# Fitting a minibinder to the mixed surface of a response regulator

Exposed hydrophobic side chains invite a binder to cover them, but when acids and bases lie close by, the binder must also come to terms with charges of both signs. A response regulator from Sphingomonadales posed this problem, at a site formed mainly by one helix and its neighboring loops.

Target sequence: MHALIIEDEFLTAQLIEDRLRDLGFTSFSFAEDEDGAVAAARARYPDLITSDVQLASGCGIDAVQRICDENPTPFLYITGTAVMVQERCPRAVIVQKPFGMADLRAAVREVSKTAE

Starting minibinder, 93 residues: SEKELKKRILRKKYKKFKRKYKKFLKWKKSGKYKKMTEEEFFKELKEGHGYPKEYVENFSDLYKSTGSKEEVLRVIQRGYERFLREARRRLRQ

Predicted complex (target, then binder):
């Protein structure tokens, strides 16, 4: 399974990759901004998208919407700013930073169930 | 031009994190972390290496799940290596 990690802090992106590998993901794309995320998804459509909300350039909510408009894909947010997501996307699955493995596992299971 | 400005910004960031990575590797190779308590180890990551509180908390969770300071350091090292490799690639273009 292939995941797209949208996160502008490279240590956080690496931690997310390592935790997703424990959940069975084997390949990864990385993006640090909105345009990079769309380009990465077009180059290889992901089975899961994880996104922060505040990016160095742009917004993770907008990035996910642009990707999913082309190809509906399971997604979740990993962020310290959950209130911004709740205002725009009240039903979105959110993992609040800092996060543990149990929280991430539950969120991935939830978005995989709703994609069906 | 904007391309030259963006390259200058990236080159500055690359040099900064290359120096931070060299300091991190020297500290890791010293083995001093092996004798630290859990509290001392994460304090050193926060204060000695300037990692944000949220990173330190997530790395503490990784440590609890693995029992391994080495695994925490390996994740940090891979993050530096991926950033520096990608920055070099972009600066060649």
């Amino acid at each position: 399974m292939h995941a797209l990690i949208i996160e502008d802090e490279f240590l956080t992106a690496q931690l997310i990759e390592d935790r997703l590998r424990d959940l069975g993901f084997t390949s990864f794309s990385f993006a640090e901004d909105e345009d990079g995320a769309v380009a990465a998804a077009r180059a290889r459509y992901p089975d899961l998208i994880t996104s922060d909300v505040q990016l160095a350039s742009g917004c993770g909510i907008d990035a996910v919407q642009r990707i999913c408009d082309e190809n509906p894909t399971p997604f979740l947010y990993i962020t310290g700013t959950a209130v911004m997501v709740q205002e725009r996307c009240p039903r979105a699955v959110i993992v609040q930073k800092p996060f543990g493995m149990a929280d991430l596992r539950a969120a991935v299971r939830e978005v995989s169930k709703t994609a069906e | 031009s904007e391309k030259e400005l963006k390259k200058r910004i990236l080159r500055k960031k690359y040099k900064k994190f290359k120096r931070k990575y060299k300091k991190f590797l020297k500290w890791k190779k010293s083995g001093k972390y092996k004798k630290m308590t859990e509290e001392e180890f994460f304090k050193e990551l926060k204060e000695g290496h300037g990692y944000p509180k949220e990173y330190v908390e997530n790395f503490s969770d990784l440590y609890k799940s693995t029992g391994s300071k080495e695994e925490v350091l390996r994740v940090i090292q891979r993050g530096y290596e991926r950033f520096l490799r990608e920055a070099r690639r972009r600066l060649r273009q």

Every structure and binding outcome described here came from computational prediction, with nothing measured in the laboratory.

The starting design, which served as the first lead, met the target mostly through its helices 3 and 4. Each variant was built on the current lead and compared with it. Numbered positions always refer to the binder.

## Helix 3 and the target's P98 loop

The first variant combined N to E at position 58, D to R at position 61 and G to A at position 79. In helix 3, N58 had rested against the target's L15, P98 and F99 and hydrogen-bonded to the F99 backbone, while D61 had formed a salt bridge with target R19. G79, in helix 4, had only grazed target F10, L11 and Q14. Together, the mutations greatly weakened predicted binding and were dropped. The complex could not be modelled reliably, so no contact or single mutation could be blamed.

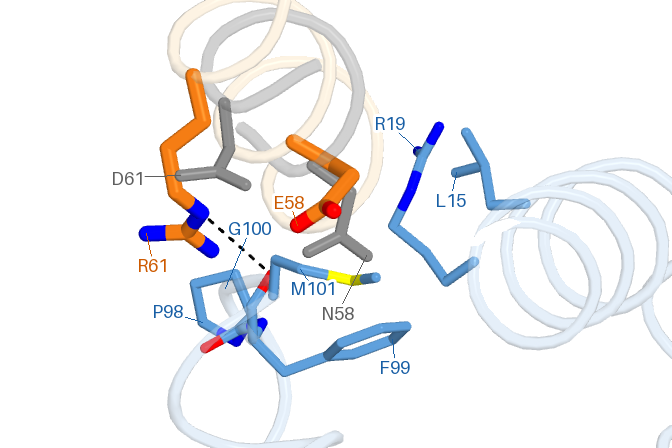
N to E at position 58 and D to R at position 61 near target L15, R19 and P98 to M101, with old side chains gray, new ones orange and target residues blue. These views use one predicted model apiece and draw its polar contacts as dashes; the text counts only contacts that most of the models share.

Next came D to K at position 61 and S to D at position 65. Both old residues had faced target R19, D61 pairing with it and S65 just reaching it. Carrying these mutations, the binder formed a far stronger predicted interaction and became the current lead. K61 lay along target P98, F99 and G100, and D65 hydrogen-bonded to the backbone of target M101, while the binder's E71 took over the bridge to R19. A fuller grip on the loop probably helped, though neither mutation was tested alone.

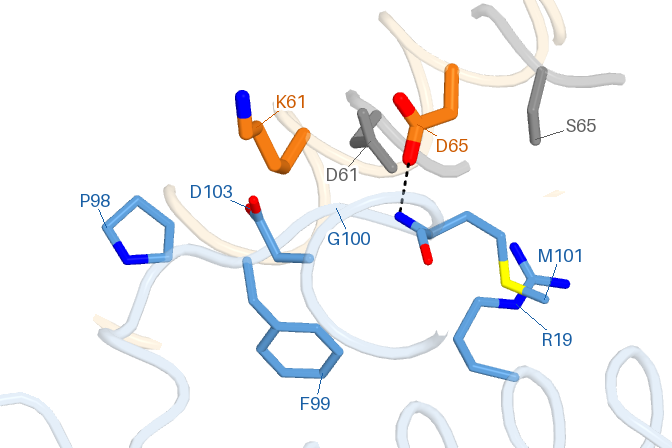
D to K at position 61 and S to D at position 65, with target R19, P98 to M101 and D103.

L to I at position 62 altered a helix 3 residue that had leaned on target L15. The mutation appeared to impair modelled binding severely, so leucine stayed. No dependable bound arrangement emerged to explain the loss. Isoleucine branches next to the backbone, which may have suited this helical site poorly.

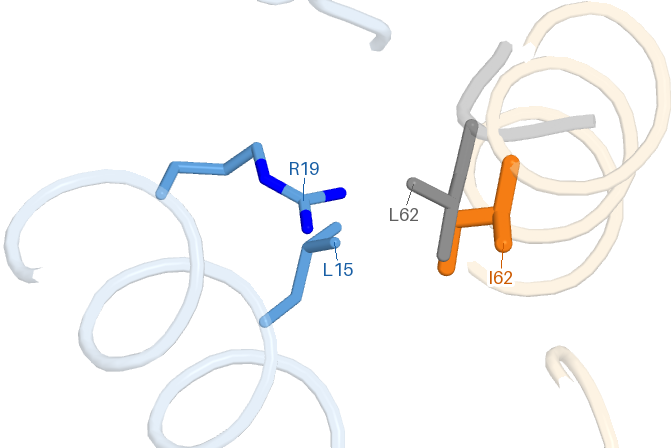
L to I at position 62, beside target L15 and R19.

N to I at position 58 replaced an asparagine that, in this lead, touched target L15 and P98. For this binder, the mutation was essentially neutral in the predictions and was not kept. Isoleucine held both contacts and reached target T12, suggesting that a nonpolar side chain could fit here without offering an advantage.

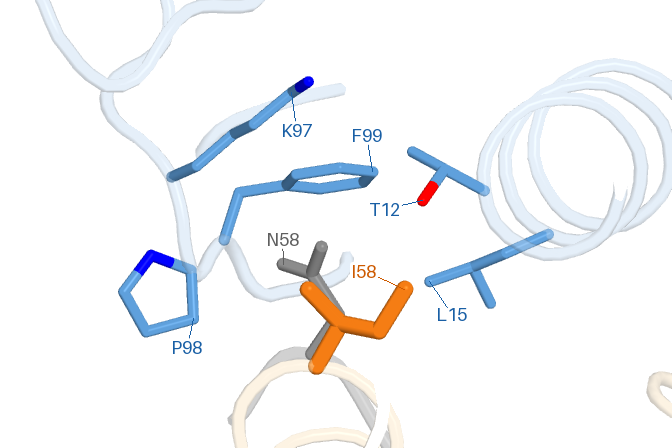
N to I at position 58, among target T12, L15 and K97 to F99.

## The flanks of the site, at target F10 and M101

The binder was then modified by F to E at position 17, in helix 1, where the ring had packed against target F10. Its predicted affinity rose, and the variant became the current lead. Glutamate still touched F10, so the contacts did not explain the gain. With the binder's Y80 and F83 also covering F10, another ring may have been dispensable.

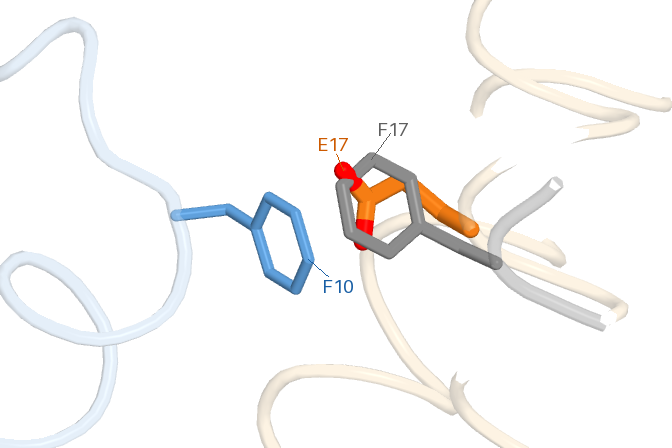
F to E at position 17, next to target F10.

In helix 3, D to R at position 65 was paired with T to V at position 66. D65 had bridged to target R19 and bonded to the M101 backbone, whereas T66 had made no lasting contact. The pair sharply weakened computed binding and was discarded. R65 found target D22 and touched M101, but it lost the backbone bond and brought a positive charge close to R19. Since V66 also stayed clear of the target, the charge reversal was the likelier cause.

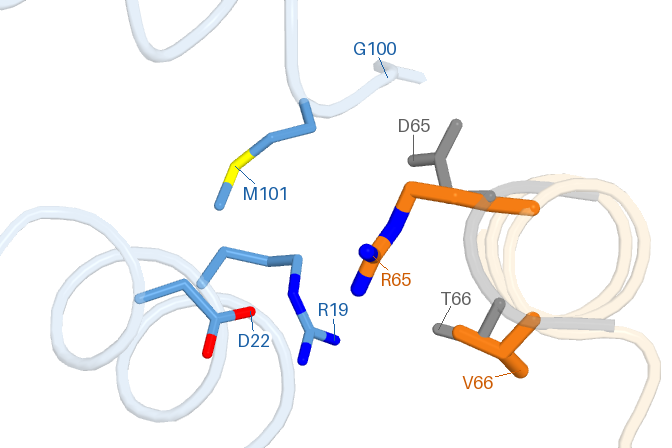
D to R at position 65 and T to V at position 66, with target R19, D22, G100 and M101.

## Helix 4 against target Q14 and D18

V to L at position 75 enlarged a side chain nestled among target Q14, L15 and D18. With leucine there, the predicted interaction was weaker than that of the current lead, and valine was retained. L75 no longer touched D18, and the binder also lost the packing of its L62 on L15 and the bridge from its R74 to D18. The extra bulk probably nudged the facing helices out of place.

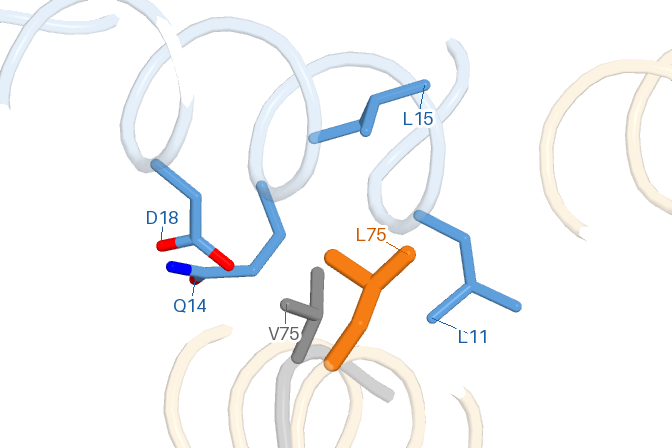
V to L at position 75, facing target L11, Q14, L15 and D18.

E to K at position 71 reversed a charge that had sat near the target's acidic D18. This appeared to improve predicted binding, and the variant became the current lead. K71 formed a salt bridge with D18, while the binder's R74 and R78 gave up theirs. Because D18 had merely changed partners, relief of the repulsion between acids may have mattered more than the new bridge.

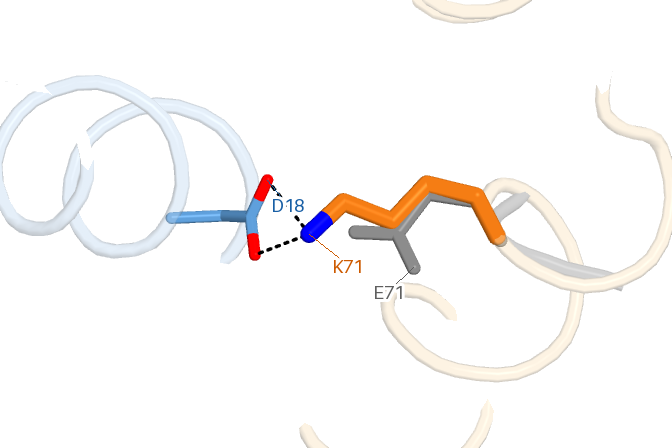
E to K at position 71, opposite target D18.

R to K at position 78 changed a residue that lay against target Q14, near the like charge of target R21. The swap made little difference to computed binding, and arginine remained. Lysine kept both the Q14 contact and the positive charge, which probably made the two interchangeable.

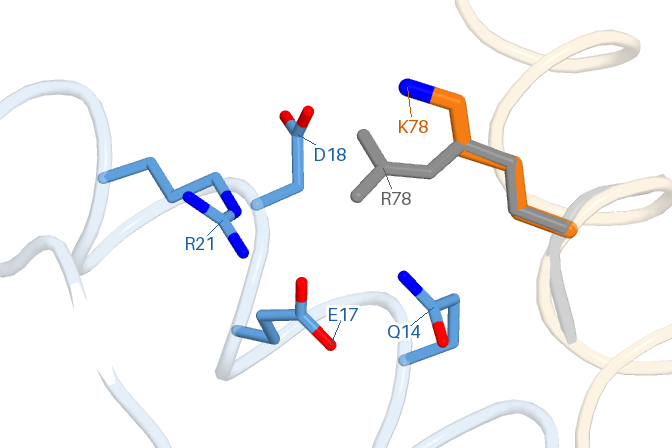
R to K at position 78, with the target's Q14, E17, D18 and R21.

## Around the target's aromatic F10 and F99

One variant joined N to L at position 58, R to V at position 82 and F to L at position 83. N58 had touched target L15, P98 and F99 and bonded to the F99 backbone. In helix 4, R82 had hydrogen-bonded to target Q14 and the F10 backbone while resting on F30, and F83 had packed against F10. So modified, the binder fell steeply in predicted affinity, and the lead stood.

L58 touched target T12, P98 and F99 without the backbone bond, L83 still met F10, and V82 only brushed Q14. Valine has neither arginine's reach nor its hydrogen-bond donors, making position 82 a plausible but unproven source of the loss.

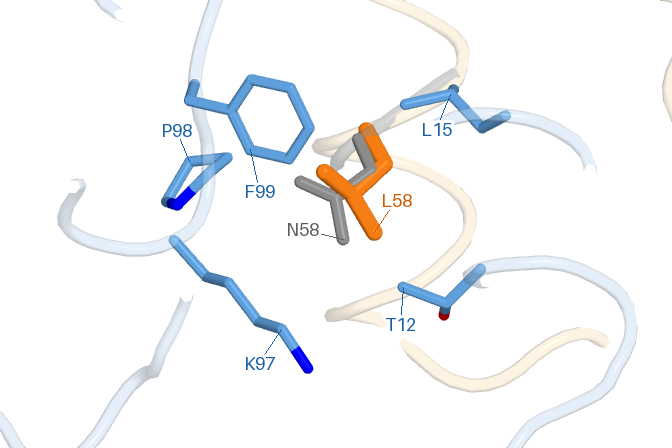
N to L at position 58, near target T12, L15 and K97 to F99.

N to D at position 58 gave a charge to the same residue, with its contacts to target L15, P98 and F99. The mutation left predicted binding about unchanged and was not adopted. Aspartate reproduced the packing and the bond to the F99 backbone, presumably because it has nearly the same shape and also accepts hydrogen bonds.

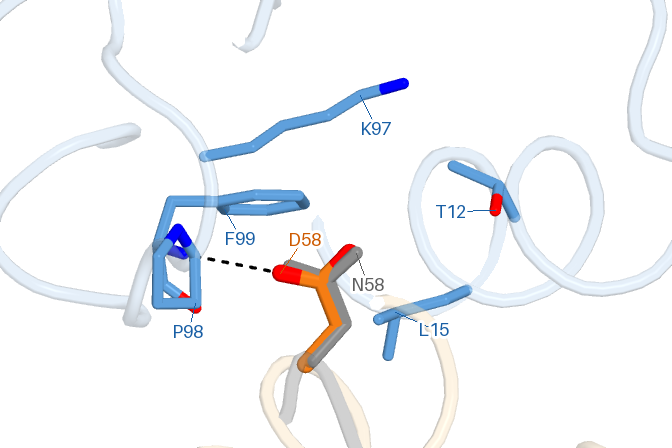
N to D at position 58, near target T12, L15 and K97 to F99.

Y to F at position 80 removed the hydroxyl from a helix 4 ring that lay against target F10. Carrying it, the binder roughly matched the current lead in modelled binding, so tyrosine stayed. F80 touched target L11 as well as F10, and the binder's R82 gained packing on target Q14 and a bridge to target E17. The hydroxyl seemed unnecessary, and the added contacts brought no evident benefit.

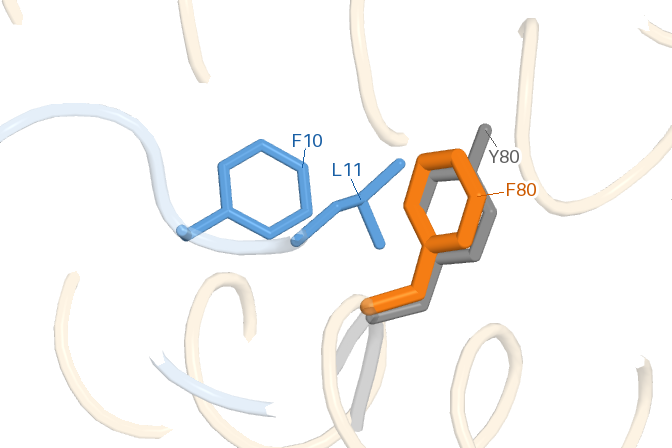
Y to F at position 80, beside target F10 and L11.

## Across the target's helix and adjoining loops

K to R at position 61 exchanged the base lying along target P98 and F99. It appeared to have no real effect on predicted binding, and the lead kept lysine. Arginine covered the same residues, as might be expected when both side chains offer a long hydrocarbon stem.

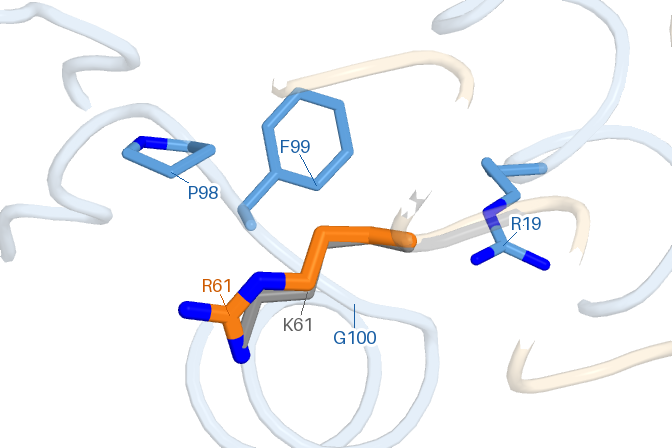
K to R at position 61, with target R19 and P98 to G100.

V to H at position 75 put a polar ring where valine had fitted among target Q14, L15 and D18. For this binder, the mutation greatly hindered computed binding and was rejected. Histidine hydrogen-bonded to D18 but left Q14 and L15. The binder's F59 also lost L15, and its R78 replaced K71 in bridging to D18. Taken with the leucine result, this suggested a space suited to a small side chain.

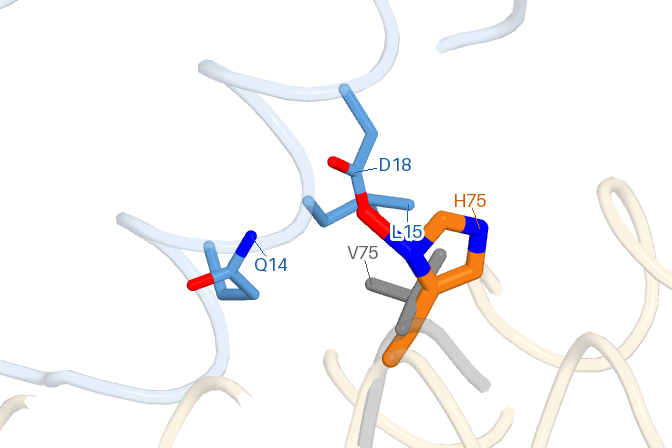
V to H at position 75, facing target Q14, L15 and D18.

Another variant carried K to L at position 61, K to N at position 71 and R to I at position 82. K61 had covered target P98 and F99, K71 had paired with target D18, and R82 had engaged target F10, Q14 and F30. With these changes, predicted affinity dropped far below that of the current lead, and none was kept.

L61 preserved the loop packing and added target G100, but N71 made no stable contact and I82 scarcely reached Q14. The binder's R74 resumed its bridge to D18. The lost polar contacts at positions 71 and 82 were the likely cost, although their shares could not be separated.

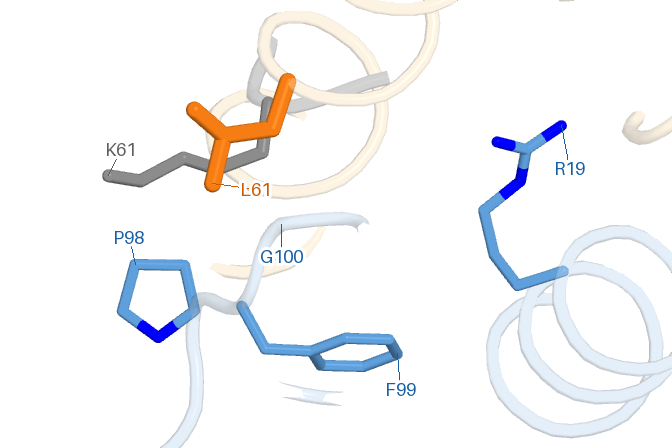
K to L at position 61, with target R19 and P98 to G100.

K to R at position 13, Y to V at position 55 and K to R at position 61 were then made together. K13, in helix 1, had skimmed target F10. In helix 3, Y55 had touched target E9 and L11 and hydrogen-bonded to E9, while K61 had lain on target P98 and F99. The combination strengthened predicted binding and became the current lead.

R13 bonded to the backbone of target D8 and bridged to target E32, in place of the binder's R90. V55 kept tyrosine's packing without its hydrogen bond. R61 added contact with target G100, a bond to the P98 backbone and a bridge to D103, while the binder's D65 lost its bridge to target R19. Arginine's ability to engage several oxygens at once may have helped, but R61 alone had been neutral, so the gain could be assigned only to the set.

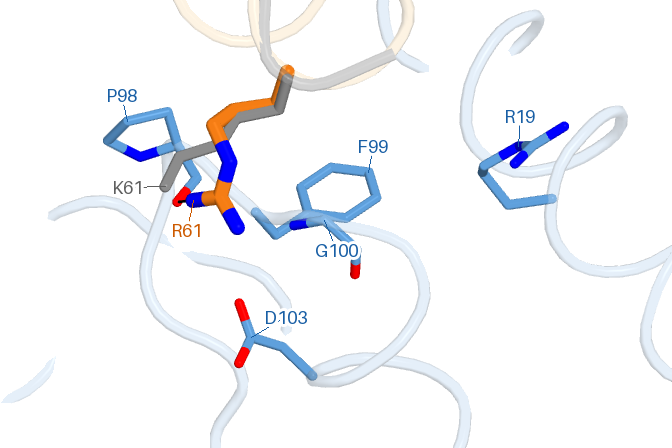
K to R at position 61, with target R19, P98 to G100 and D103.

E to D at position 17 and D to E at position 65 shortened the acid touching target F10 and lengthened the one bonded to the target's M101 backbone. Carrying both, the binder formed a predicted interaction on a par with that of the current lead, which was retained. Both contacts survived, and E65 also reached target R19 and G100. Losses elsewhere, including the bond from the binder's R13 to target D8, may have offset these additions.

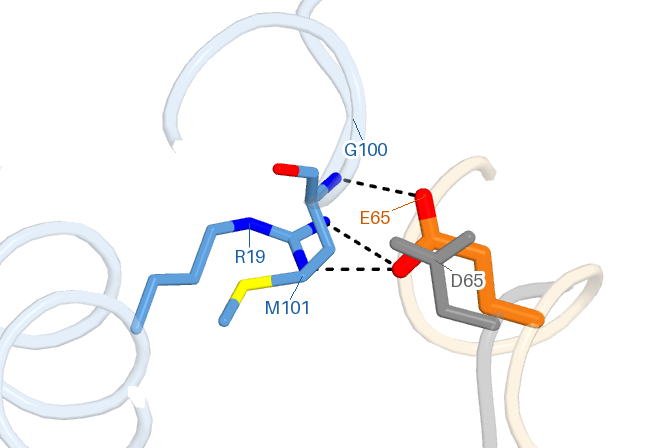
D to E at position 65, near target R19, G100 and M101.

Y to M at position 51 was combined with L to F at position 62 and D to N at position 65. Y51, in a loop, had touched target L11, L62 had met target L15 and R19, and D65 had bonded to the target's M101 backbone. The mutations appeared to leave modelled binding much as it was and were not carried forward.

M51 kept the L11 contact, F62 extended its packing to target D18, and N65 only grazed target G100 and M101. The binder's K71 lost both its bridge to D18 and its unfavorable approach to R19. Gains and losses may have cancelled.

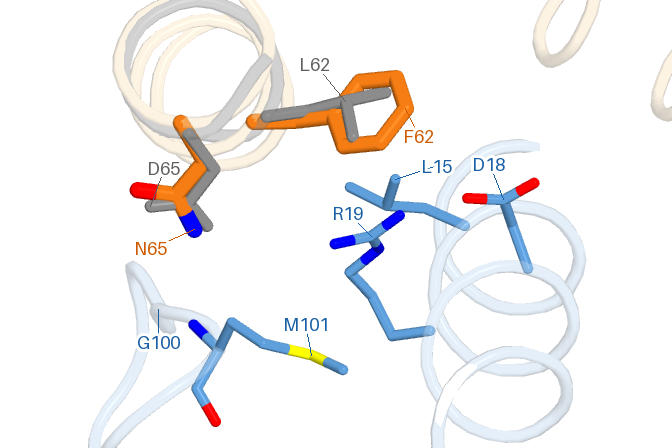
L to F at position 62 and D to N at position 65, with target L15, D18, R19, G100 and M101.

## The interface as a whole

The best design was the lead carrying R13, E17, V55, R61, D65 and K71. It was predicted to bind far better than the starting design, with a confidently modelled interface.

Final sequence: SEKELKKRILRKRYKKEKRKYKKFLKWKKSGKYKKMTEEEFFKELKEGHGYPKEVVENFSRLYKDTGSKEKVLRVIQRGYERFLREARRRLRQ

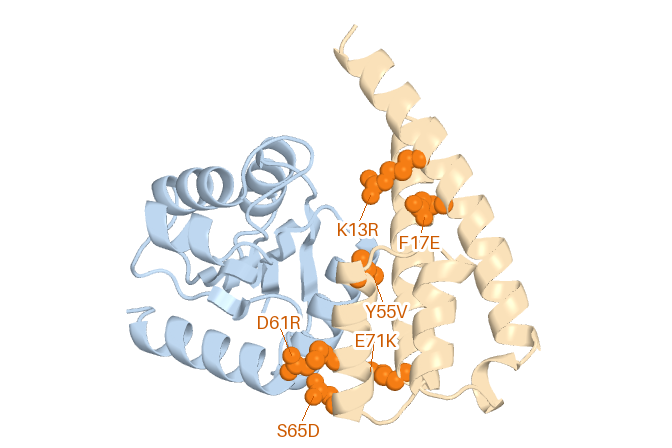
The whole final complex, with the target pale blue, the binder pale orange and side chains that differ from the start as orange spheres.

Overall, the predictions favored a binder that covered the target's F10, L11 and L15 with largely nonpolar side chains, here Y51, V55, F59, L62, V75, I76, Y80 and F83. Shape mattered at the center: position 75 did best with compact valine, ahead of leucine or histidine, and position 62 accepted leucine or, in one combination, phenylalanine, but not isoleucine.

Along the target's P98 loop, the favored designs had a long basic side chain at position 61 and an acid at position 65, while position 58 tolerated asparagine, aspartate or isoleucine. Elsewhere, the predictions preferred lysine to glutamate at position 71, opposite target D18, and glutamate to phenylalanine at position 17. Arginine at position 13, reaching target D8 and E32, was supported as part of a combination. Also on the evidence of combined mutations, they argued against placing arginine at position 65 beside target R19, and against trading the binder's R82 for a short hydrophobic residue.